A binder for this site on a cupin domain-containing protein from Cellulomonas faced a problem of mixed chemistry. The strands and adjoining loops placed valine and leucine beside threonine, glutamate and arginine. Covering nonpolar side chains is generally favorable, but covering their polar neighbors strips away water, a cost that hydrogen bonds or salt bridges must repay.

Target sequence: MVDDTFGAMACWLDPGTRTSPDEHNQRELVIVQDGAGTIESDGVVELLAAGDVLLIERGHPHVLEASATGLTWLSVYWPRVEVPA

Starting antibody Fv: VH: EVKLEESGGGLVQAGGSMKLSCVASGFTFDDYYMNWVRQSPEKGLEWVAEIRSKSKSYATHYAESVKGRFSISRDDSRSTVYLQMNNLRAEDTGIYYCTRGDEVYKSVLDYWGQGTSVTVSS VL: DIVLTQSPASLAVSPGQRATISCRPSESVYNGRKILVNWFQQKPGQPPKLLIYATILLHSGVPARFTGSGSGTDFSLNIHPMEEDDIAMYFCQQITPNSQTFGGGTKLEIK

Modelled complex:
Amino acid sequence: MVDDTFGAMACWLDPGTRTSPDEHNQRELVIVQDGAGTIESDGVVELLAAGDVLLIERGHPHVLEASATGLTWLSVYWPRVEVPA
Amino acid sequence: EVKLEESGGGLVQAGGSMKLSCVASGFTFDDYYMNWVRQSPEKGLEWVAEIRSKSKSYATHYAESVKGRFSISRDDSRSTVYLQMNNLRAEDTGIYYCTRGDEVYKSVLDYWGQGTSVTVSS
Amino acid sequence: DIVLTQSPASLAVSPGQRATISCRPSESVYNGRKILVNWFQQKPGQPPKLLIYATILLHSGVPARFTGSGSGTDFSLNIHPMEEDDIAMYFCQQITPNSQTFGGGTKLEIK
């Protein structure tokens, strides 16, 4: 049975810090709540600002990094339980 | 401490060849992209070439102005990147810097060597 | 290739005041990618030193008085408060796939 539910997490980075590289067989929406930063995926870097919404496709490695303001976001991802590719 | 030390520059006649070397220390060389950037009073800073890490199959990329004449390579066992320059022209004159790409933002040039001077005489 | 136009070519600023350096790419998008700008400082006889990457991110060890901003075809480096140690050439750079270009530089001096 395919899990049709989604997961959601409130996430943050302290100023000037970055996540570890992340990669998963789930789609993920990043909904920026506060601050500014960047996302890097497959050599492409995009700026993030409060109110931005961005889709990370399945299997795309990504790193988020906070500017001097810090960065907070909501991650919504599906399916909630990762299935093997 | 990250260190990059270039060598091999000097005076060369137009049409000649020269090979630059850059020895790296203070980081896991195999995981990083490496680049050459040159600087002259006439043209300022000019990116020359990139060689990617082993995980990216050592892919190479070149500025249009040097494509077909220059070759970037690396020896991970010696933590060394090279630039073979052939058919040199006066406009290739400048200081050549070895630079390292950032661990995450692979092509962001976060550390630079002191440079080695190349003068191409007519 | 993308041309980066820096202005002014030279700027004199009193210590404690604000210095603003502009970088304008000839395009806002190249090969489907929005342009982002890196900033470098270069003192005489030294290699360039990275200050700001990805337009807004401060490189490790760089003082917080350096600030990057901008988007599209309008980017800036702001230095406030200006210190005598900041006398240098400043260069912007963009990186897109198969294209890396630098601005012509801005000389920053004490007024």

Every structure and outcome here was computed, and none was measured. Binder residues carry H: for the heavy chain or L: for the light chain, target residues have no prefix, and numbering is sequential along each chain. Each round made substitutions in the incumbent, the best design up to that point.

## Round 1: H:Tyr105Arg and L:Leu57Tyr

H:Tyr105, in CDR-H3, hydrogen-bonded to Thr38 and Glu65 and packed against Glu40, Val45 and Glu65. L:Leu57, in CDR-L2, lay against Thr38, Glu65 and Ser67. With arginine and tyrosine in their respective places, the design ranked far worse and was dropped.

No reliable pose emerged. An arginine near two glutamates might look attractive, but it could not supply a ring, and the new tyrosine may have been too bulky. Either change could have been responsible.

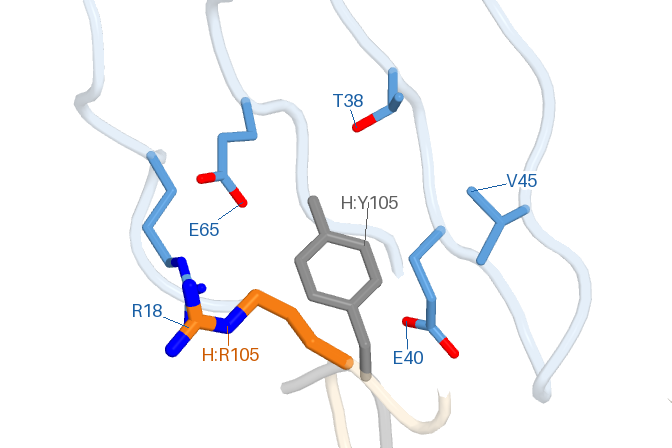
H:Tyr105Arg is overlaid on the earlier pose, with the old side chain gray, the new one orange, and target residues Arg18, Thr38, Glu40, Val45 and Glu65 blue. The close-ups each come from a single predicted structure, whose polar contacts are dashed; the text goes by what most predictions agree on, which may be fewer bonds.

## Round 2: L:Tyr53Gln and L:Ile56Tyr

The framework residue L:Tyr53 hydrogen-bonded to Arg18 and Glu65 and leaned on the latter, while L:Ile56 in CDR-L2 covered Ala36, Gly37, Leu47 and Ser67. Computed binding went down sharply when both were replaced.

The variant could not be placed with confidence. Glutamine may have fallen short of the tyrosine's partners, or a large ring may not have fitted where isoleucine had sat.

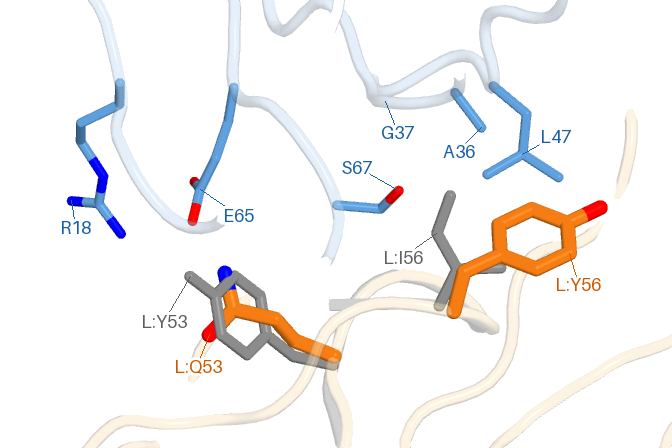
L:Tyr53Gln and L:Ile56Tyr are laid onto the earlier pose beside Arg18, Ala36, Gly37, Leu47, Glu65 and Ser67.

## Round 3: H:Tyr105Phe

This substitution removed only the hydroxyl from the tyrosine that hydrogen-bonded to Thr38 and Glu65. The predicted effect was negative, and the starting design remained the incumbent.

Phenylalanine packed against Thr38 and Val45, but the hydrogen bonds and the contacts with both glutamates were gone. The hydroxyl probably made a ring better suited to this partly polar patch.

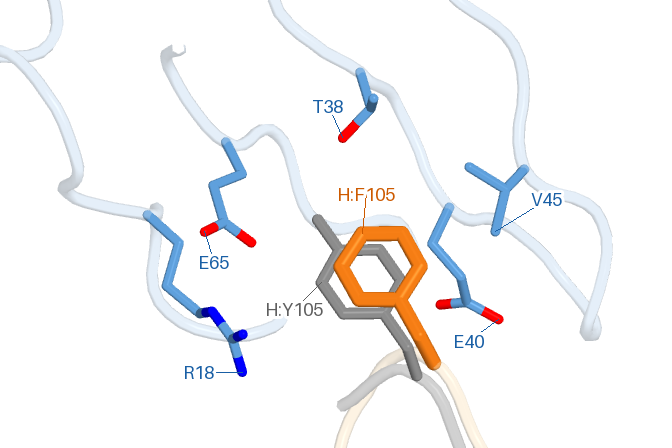
H:Tyr105Phe is shown with Arg18, Thr38, Glu40, Val45 and Glu65.

## Round 4: L:Ala54Val and L:Leu58Arg

Both positions lay in CDR-L2, where L:Ala54 only grazed Thr38, Val45 and Leu47, and L:Leu58 made no lasting contact with the target. Computed binding went up, and both substitutions were carried forward.

L:Val54 packed against Thr38, while L:Arg58 just brushed Ala68. Nearby, L:Thr55 gained a contact with Leu47, and L:Tyr53 lost its hydrogen bond to Arg18. Valine's extra methyl groups plausibly filled a gap, although this round could not separate the two changes.

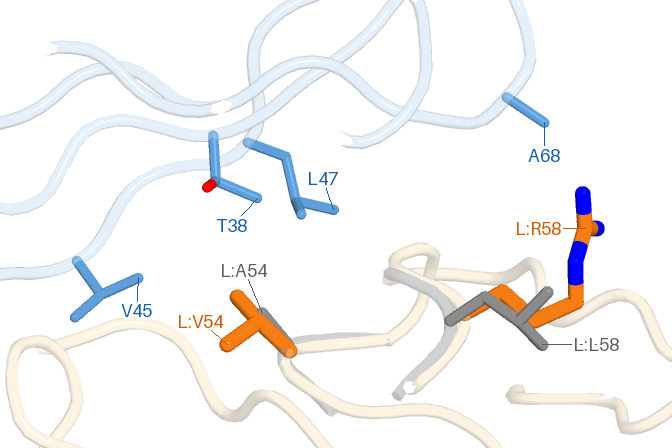
L:Ala54Val and L:Leu58Arg appear with Thr38, Val45, Leu47 and Ala68.

## Round 5: L:Tyr53Phe

In the new incumbent, L:Tyr53 still rested on Glu65 and hydrogen-bonded to it. Without its hydroxyl, the design ranked far worse.

Phenylalanine made only glancing contact with Arg18 and Glu65. A partly covered carboxylate needs hydrogen-bond donors, and the loss of one was the likely cause.

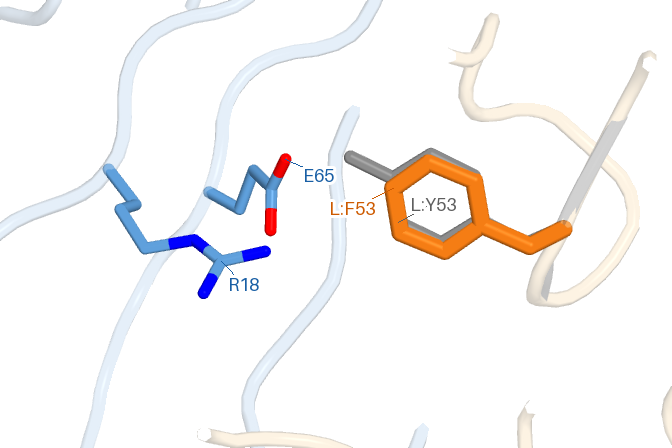
L:Tyr53Phe is drawn beside Arg18 and Glu65.

## Round 6: H:Val104Asp and L:Lys34Tyr

H:Val104 in CDR-H3 sat against Arg18, Glu40 and Val63, whereas L:Lys34 in CDR-L1 scarcely reached Glu46. The pair had a strongly negative predicted effect.

No dependable model of the complex resulted. Aspartate could in principle have paired with Arg18, but it may instead have been repelled by Glu40 and poorly accommodated by nonpolar Val63. Losing the lysine's charge could also have contributed.

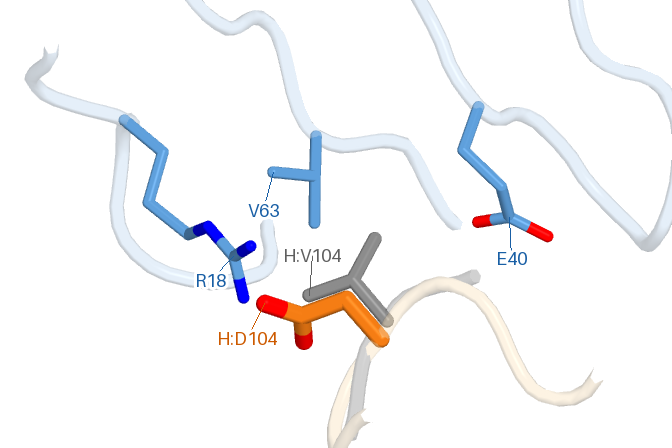
H:Val104Asp is superimposed on the earlier pose with Arg18, Glu40 and Val63.

## Round 7: H:Asp102Glu

H:Asp102 in CDR-H3 formed a salt bridge with Arg18, and glutamate offered the same charge on a side chain one methylene longer. The variant ranked better and became the incumbent.

H:Glu102 made the same salt bridge, so the contacts alone did not explain the gain. The added reach may have allowed a more comfortable geometry.

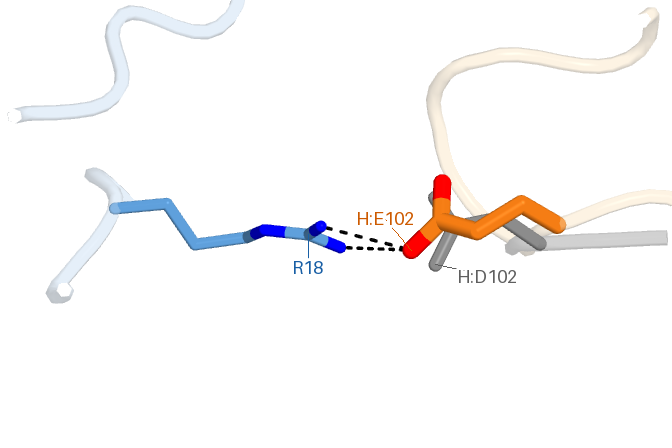
H:Asp102Glu is shown next to Arg18.

## Round 8: H:Val104Trp and H:Tyr105His

These substitutions enlarged the valine that touched Arg18, Glu40 and Val63 and shortened the tyrosine that bonded to Thr38 and Glu65. Computed binding went down steeply.

The binder's placement became uncertain. Tryptophan may have crowded the surface, and histidine, although aromatic and polar, may have lacked the reach of tyrosine's hydroxyl.

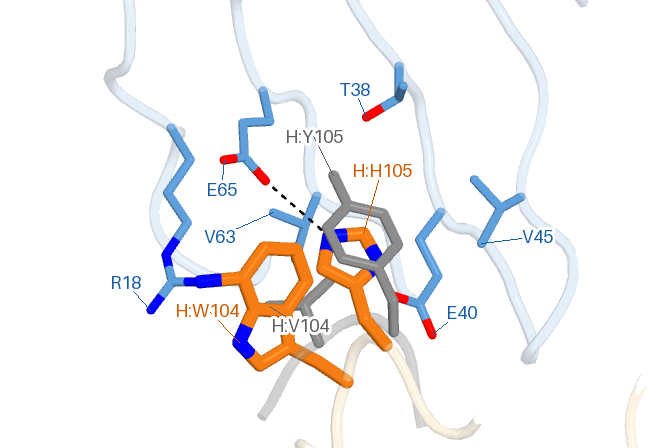
H:Val104Trp and H:Tyr105His appear among Arg18, Thr38, Glu40, Val45, Val63 and Glu65.

## Round 9: H:Tyr105Val

A small, branched side chain replaced the tyrosine that spanned Thr38, Glu40, Val45 and Glu65. This design ranked far worse than the incumbent.

It yielded no trustworthy pose. Phenylalanine had cost less, though in an earlier incumbent, which suggested that the ring contributed as well as the hydroxyl.

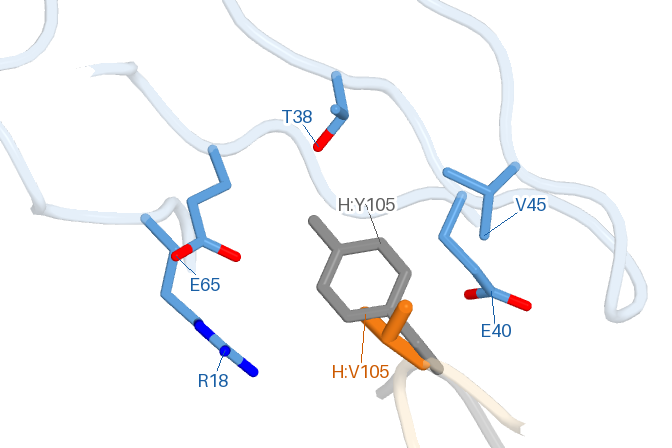
H:Tyr105Val is drawn with Arg18, Thr38, Glu40, Val45 and Glu65.

## Round 10: L:Arg33His and L:Leu36Glu

In the incumbent's CDR-L1, L:Arg33 hydrogen-bonded to the backbone of Gly43, and L:Leu36 covered Val45 and Leu47. The predicted effect of changing both was negative and large.

L:His33 rested on Val44 without the backbone bond, L:Glu36 kept only Leu47, and L:Ile56 lost a contact it had acquired with Thr38. Placing a carboxylate on a nonpolar patch was probably costly, though the missing hydrogen bond may have mattered too.

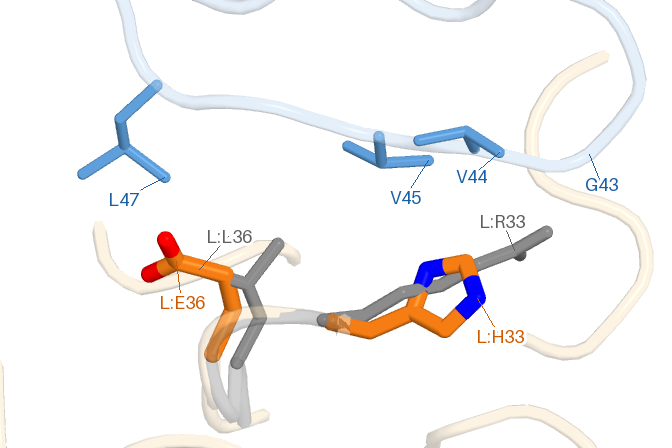
L:Arg33His and L:Leu36Glu are shown with Gly43, Val44, Val45 and Leu47.

## Round 11: L:Arg33Tyr and L:Ile56Thr

Tyrosine replaced the arginine bonded to Gly43, and threonine replaced the isoleucine lying across Ala36, Gly37, Thr38, Leu47 and Ser67. Computed binding went down by a wide margin.

The new contacts could not be established. Threonine kept isoleucine's branching but was smaller and more polar, which may have weakened packing. Its share could not be separated from that of L:Tyr33.

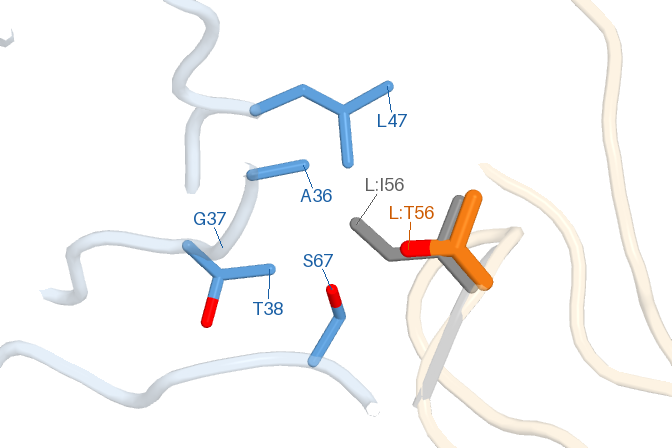
L:Ile56Thr is overlaid on the earlier pose near Ala36, Gly37, Thr38, Leu47 and Ser67.

## Round 12: L:Leu57Ile

The leucine touching Thr38, Glu65 and Ser67 was exchanged for its isomer. The design ranked worse, so leucine stayed.

Isoleucine touched the same residues, and L:Tyr53 even regained its hydrogen bond to Arg18, so the contacts left the decline unexplained. Branching closer to the backbone perhaps made for a poorer fit.

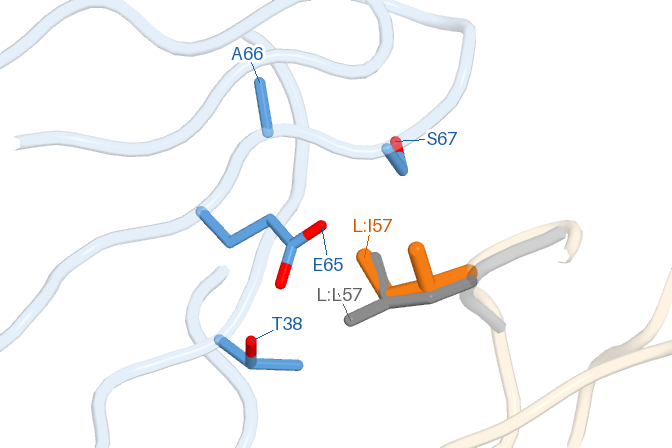
L:Leu57Ile appears beside Thr38, Glu65, Ala66 and Ser67.

## Round 13: L:Arg58Val

The arginine introduced in round 4, which lightly touched Ala68, was changed to valine. Computed binding was essentially unchanged, and the incumbent kept its arginine.

L:Val58 had no persistent target contact. The tolerance at this position pointed to L:Val54 as the likelier source of the earlier gain.

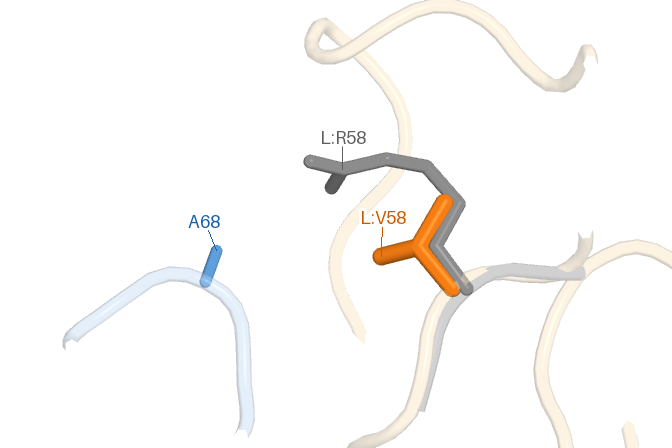
L:Arg58Val is drawn with Ala68.

## Round 14: L:Leu36Val and L:Ile56Tyr

One substitution shortened the leucine over Val45 and Leu47, and the other enlarged the isoleucine over Ala36, Gly37, Thr38, Leu47 and Ser67. Together they ranked far worse.

No convincing pose was found. Both variants carrying L:Tyr56 had now fared this way, consistent with limited room there, but each had included a second change.

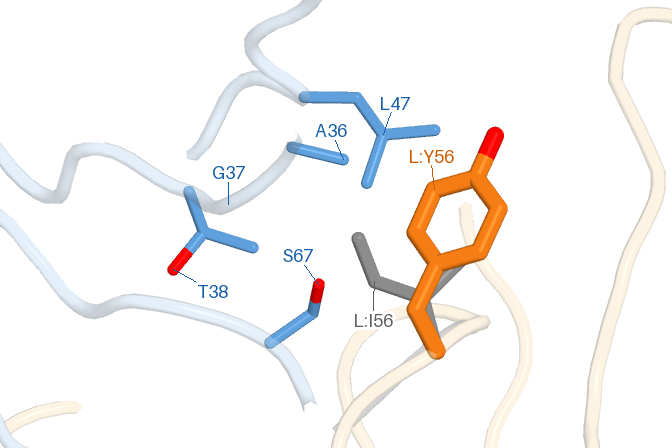
L:Ile56Tyr is laid onto the earlier pose with Ala36, Gly37, Thr38, Leu47 and Ser67.

## Round 15: L:Ile56Ser

Here the isoleucine contacting Ala36, Gly37, Thr38, Leu47 and Ser67 was changed alone, to a small polar residue. The predicted effect was strongly negative.

The complex could no longer be modelled reliably. Serine probably had too little nonpolar surface to cover this patch, an explanation that also fitted the threonine variant.

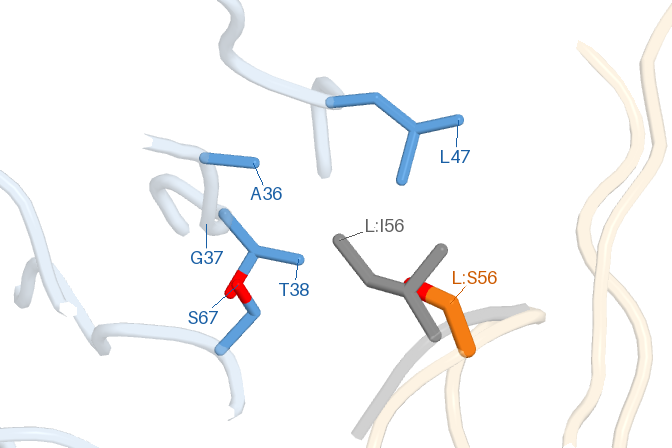
L:Ile56Ser is superimposed on the earlier pose beside Ala36, Gly37, Thr38, Leu47 and Ser67.

## Round 16: H:Tyr105Leu

Leucine took the place of the tyrosine that bonded to Thr38 and Glu65 and also lay against Glu40 and Val45. Computed binding went down a long way.

The pose was again unresolved. Leucine was larger than valine but likewise had neither a flat ring nor a hydroxyl, so hydrophobic bulk alone seemed insufficient.

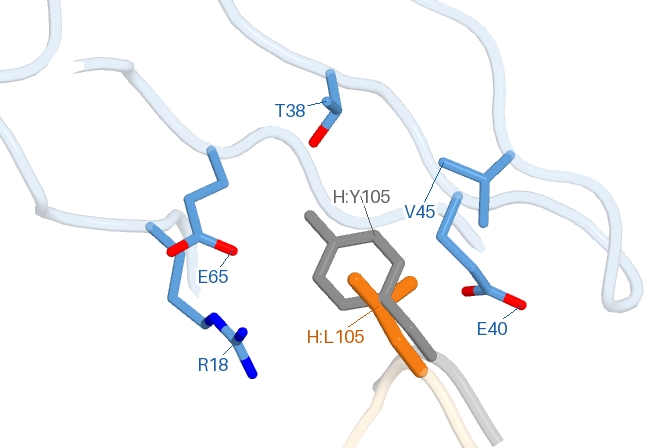
H:Tyr105Leu is shown among Arg18, Thr38, Glu40, Val45 and Glu65.

## The resulting design and the target's preferences

The best design overall was the incumbent from round 7, carrying L:Ala54Val, L:Leu58Arg and H:Asp102Glu. It ranked far better than the start, and its interface was predicted with confidence.

Final sequence: VH: EVKLEESGGGLVQAGGSMKLSCVASGFTFDDYYMNWVRQSPEKGLEWVAEIRSKSKSYATHYAESVKGRFSISRDDSRSTVYLQMNNLRAEDTGIYYCTRGEEVYKSVLDYWGQGTSVTVSS VL: DIVLTQSPASLAVSPGQRATISCRPSESVYNGRKILVNWFQQKPGQPPKLLIYVTILRHSGVPARFTGSGSGTDFSLNIHPMEEDDIAMYFCQQITPNSQTFGGGTKLEIK

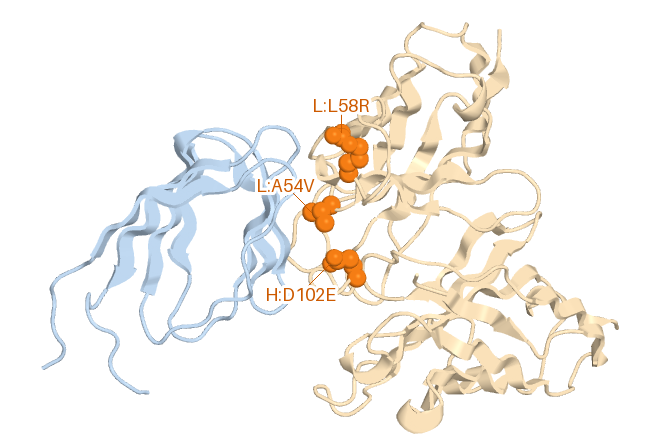
The whole final complex is shown with the target pale blue, the binder pale orange, and the side chains that differ from the start as orange spheres.

For the polar part of the site, the predictions favored tyrosine at H:105 and L:53, both hydrogen-bonding to Glu65 and the former also to Thr38. Opposite Arg18, they preferred glutamate to aspartate at H:102.

Around these, they favored closely fitted aliphatic side chains: isoleucine at L:56, leucine over isoleucine at L:57, and probably valine at L:54. H:Val104, L:Leu36 and the backbone-bonding L:Arg33 also appeared worth keeping, although they were changed only in pairs, while L:58 accepted either arginine or valine.

The clearest changes to avoid were removing either tyrosine hydroxyl, making H:105 aliphatic, and putting a small polar residue at L:56. Less certainly, the predictions also disfavored acidic side chains at H:104 or L:36 and large rings at H:104, L:56 or L:57.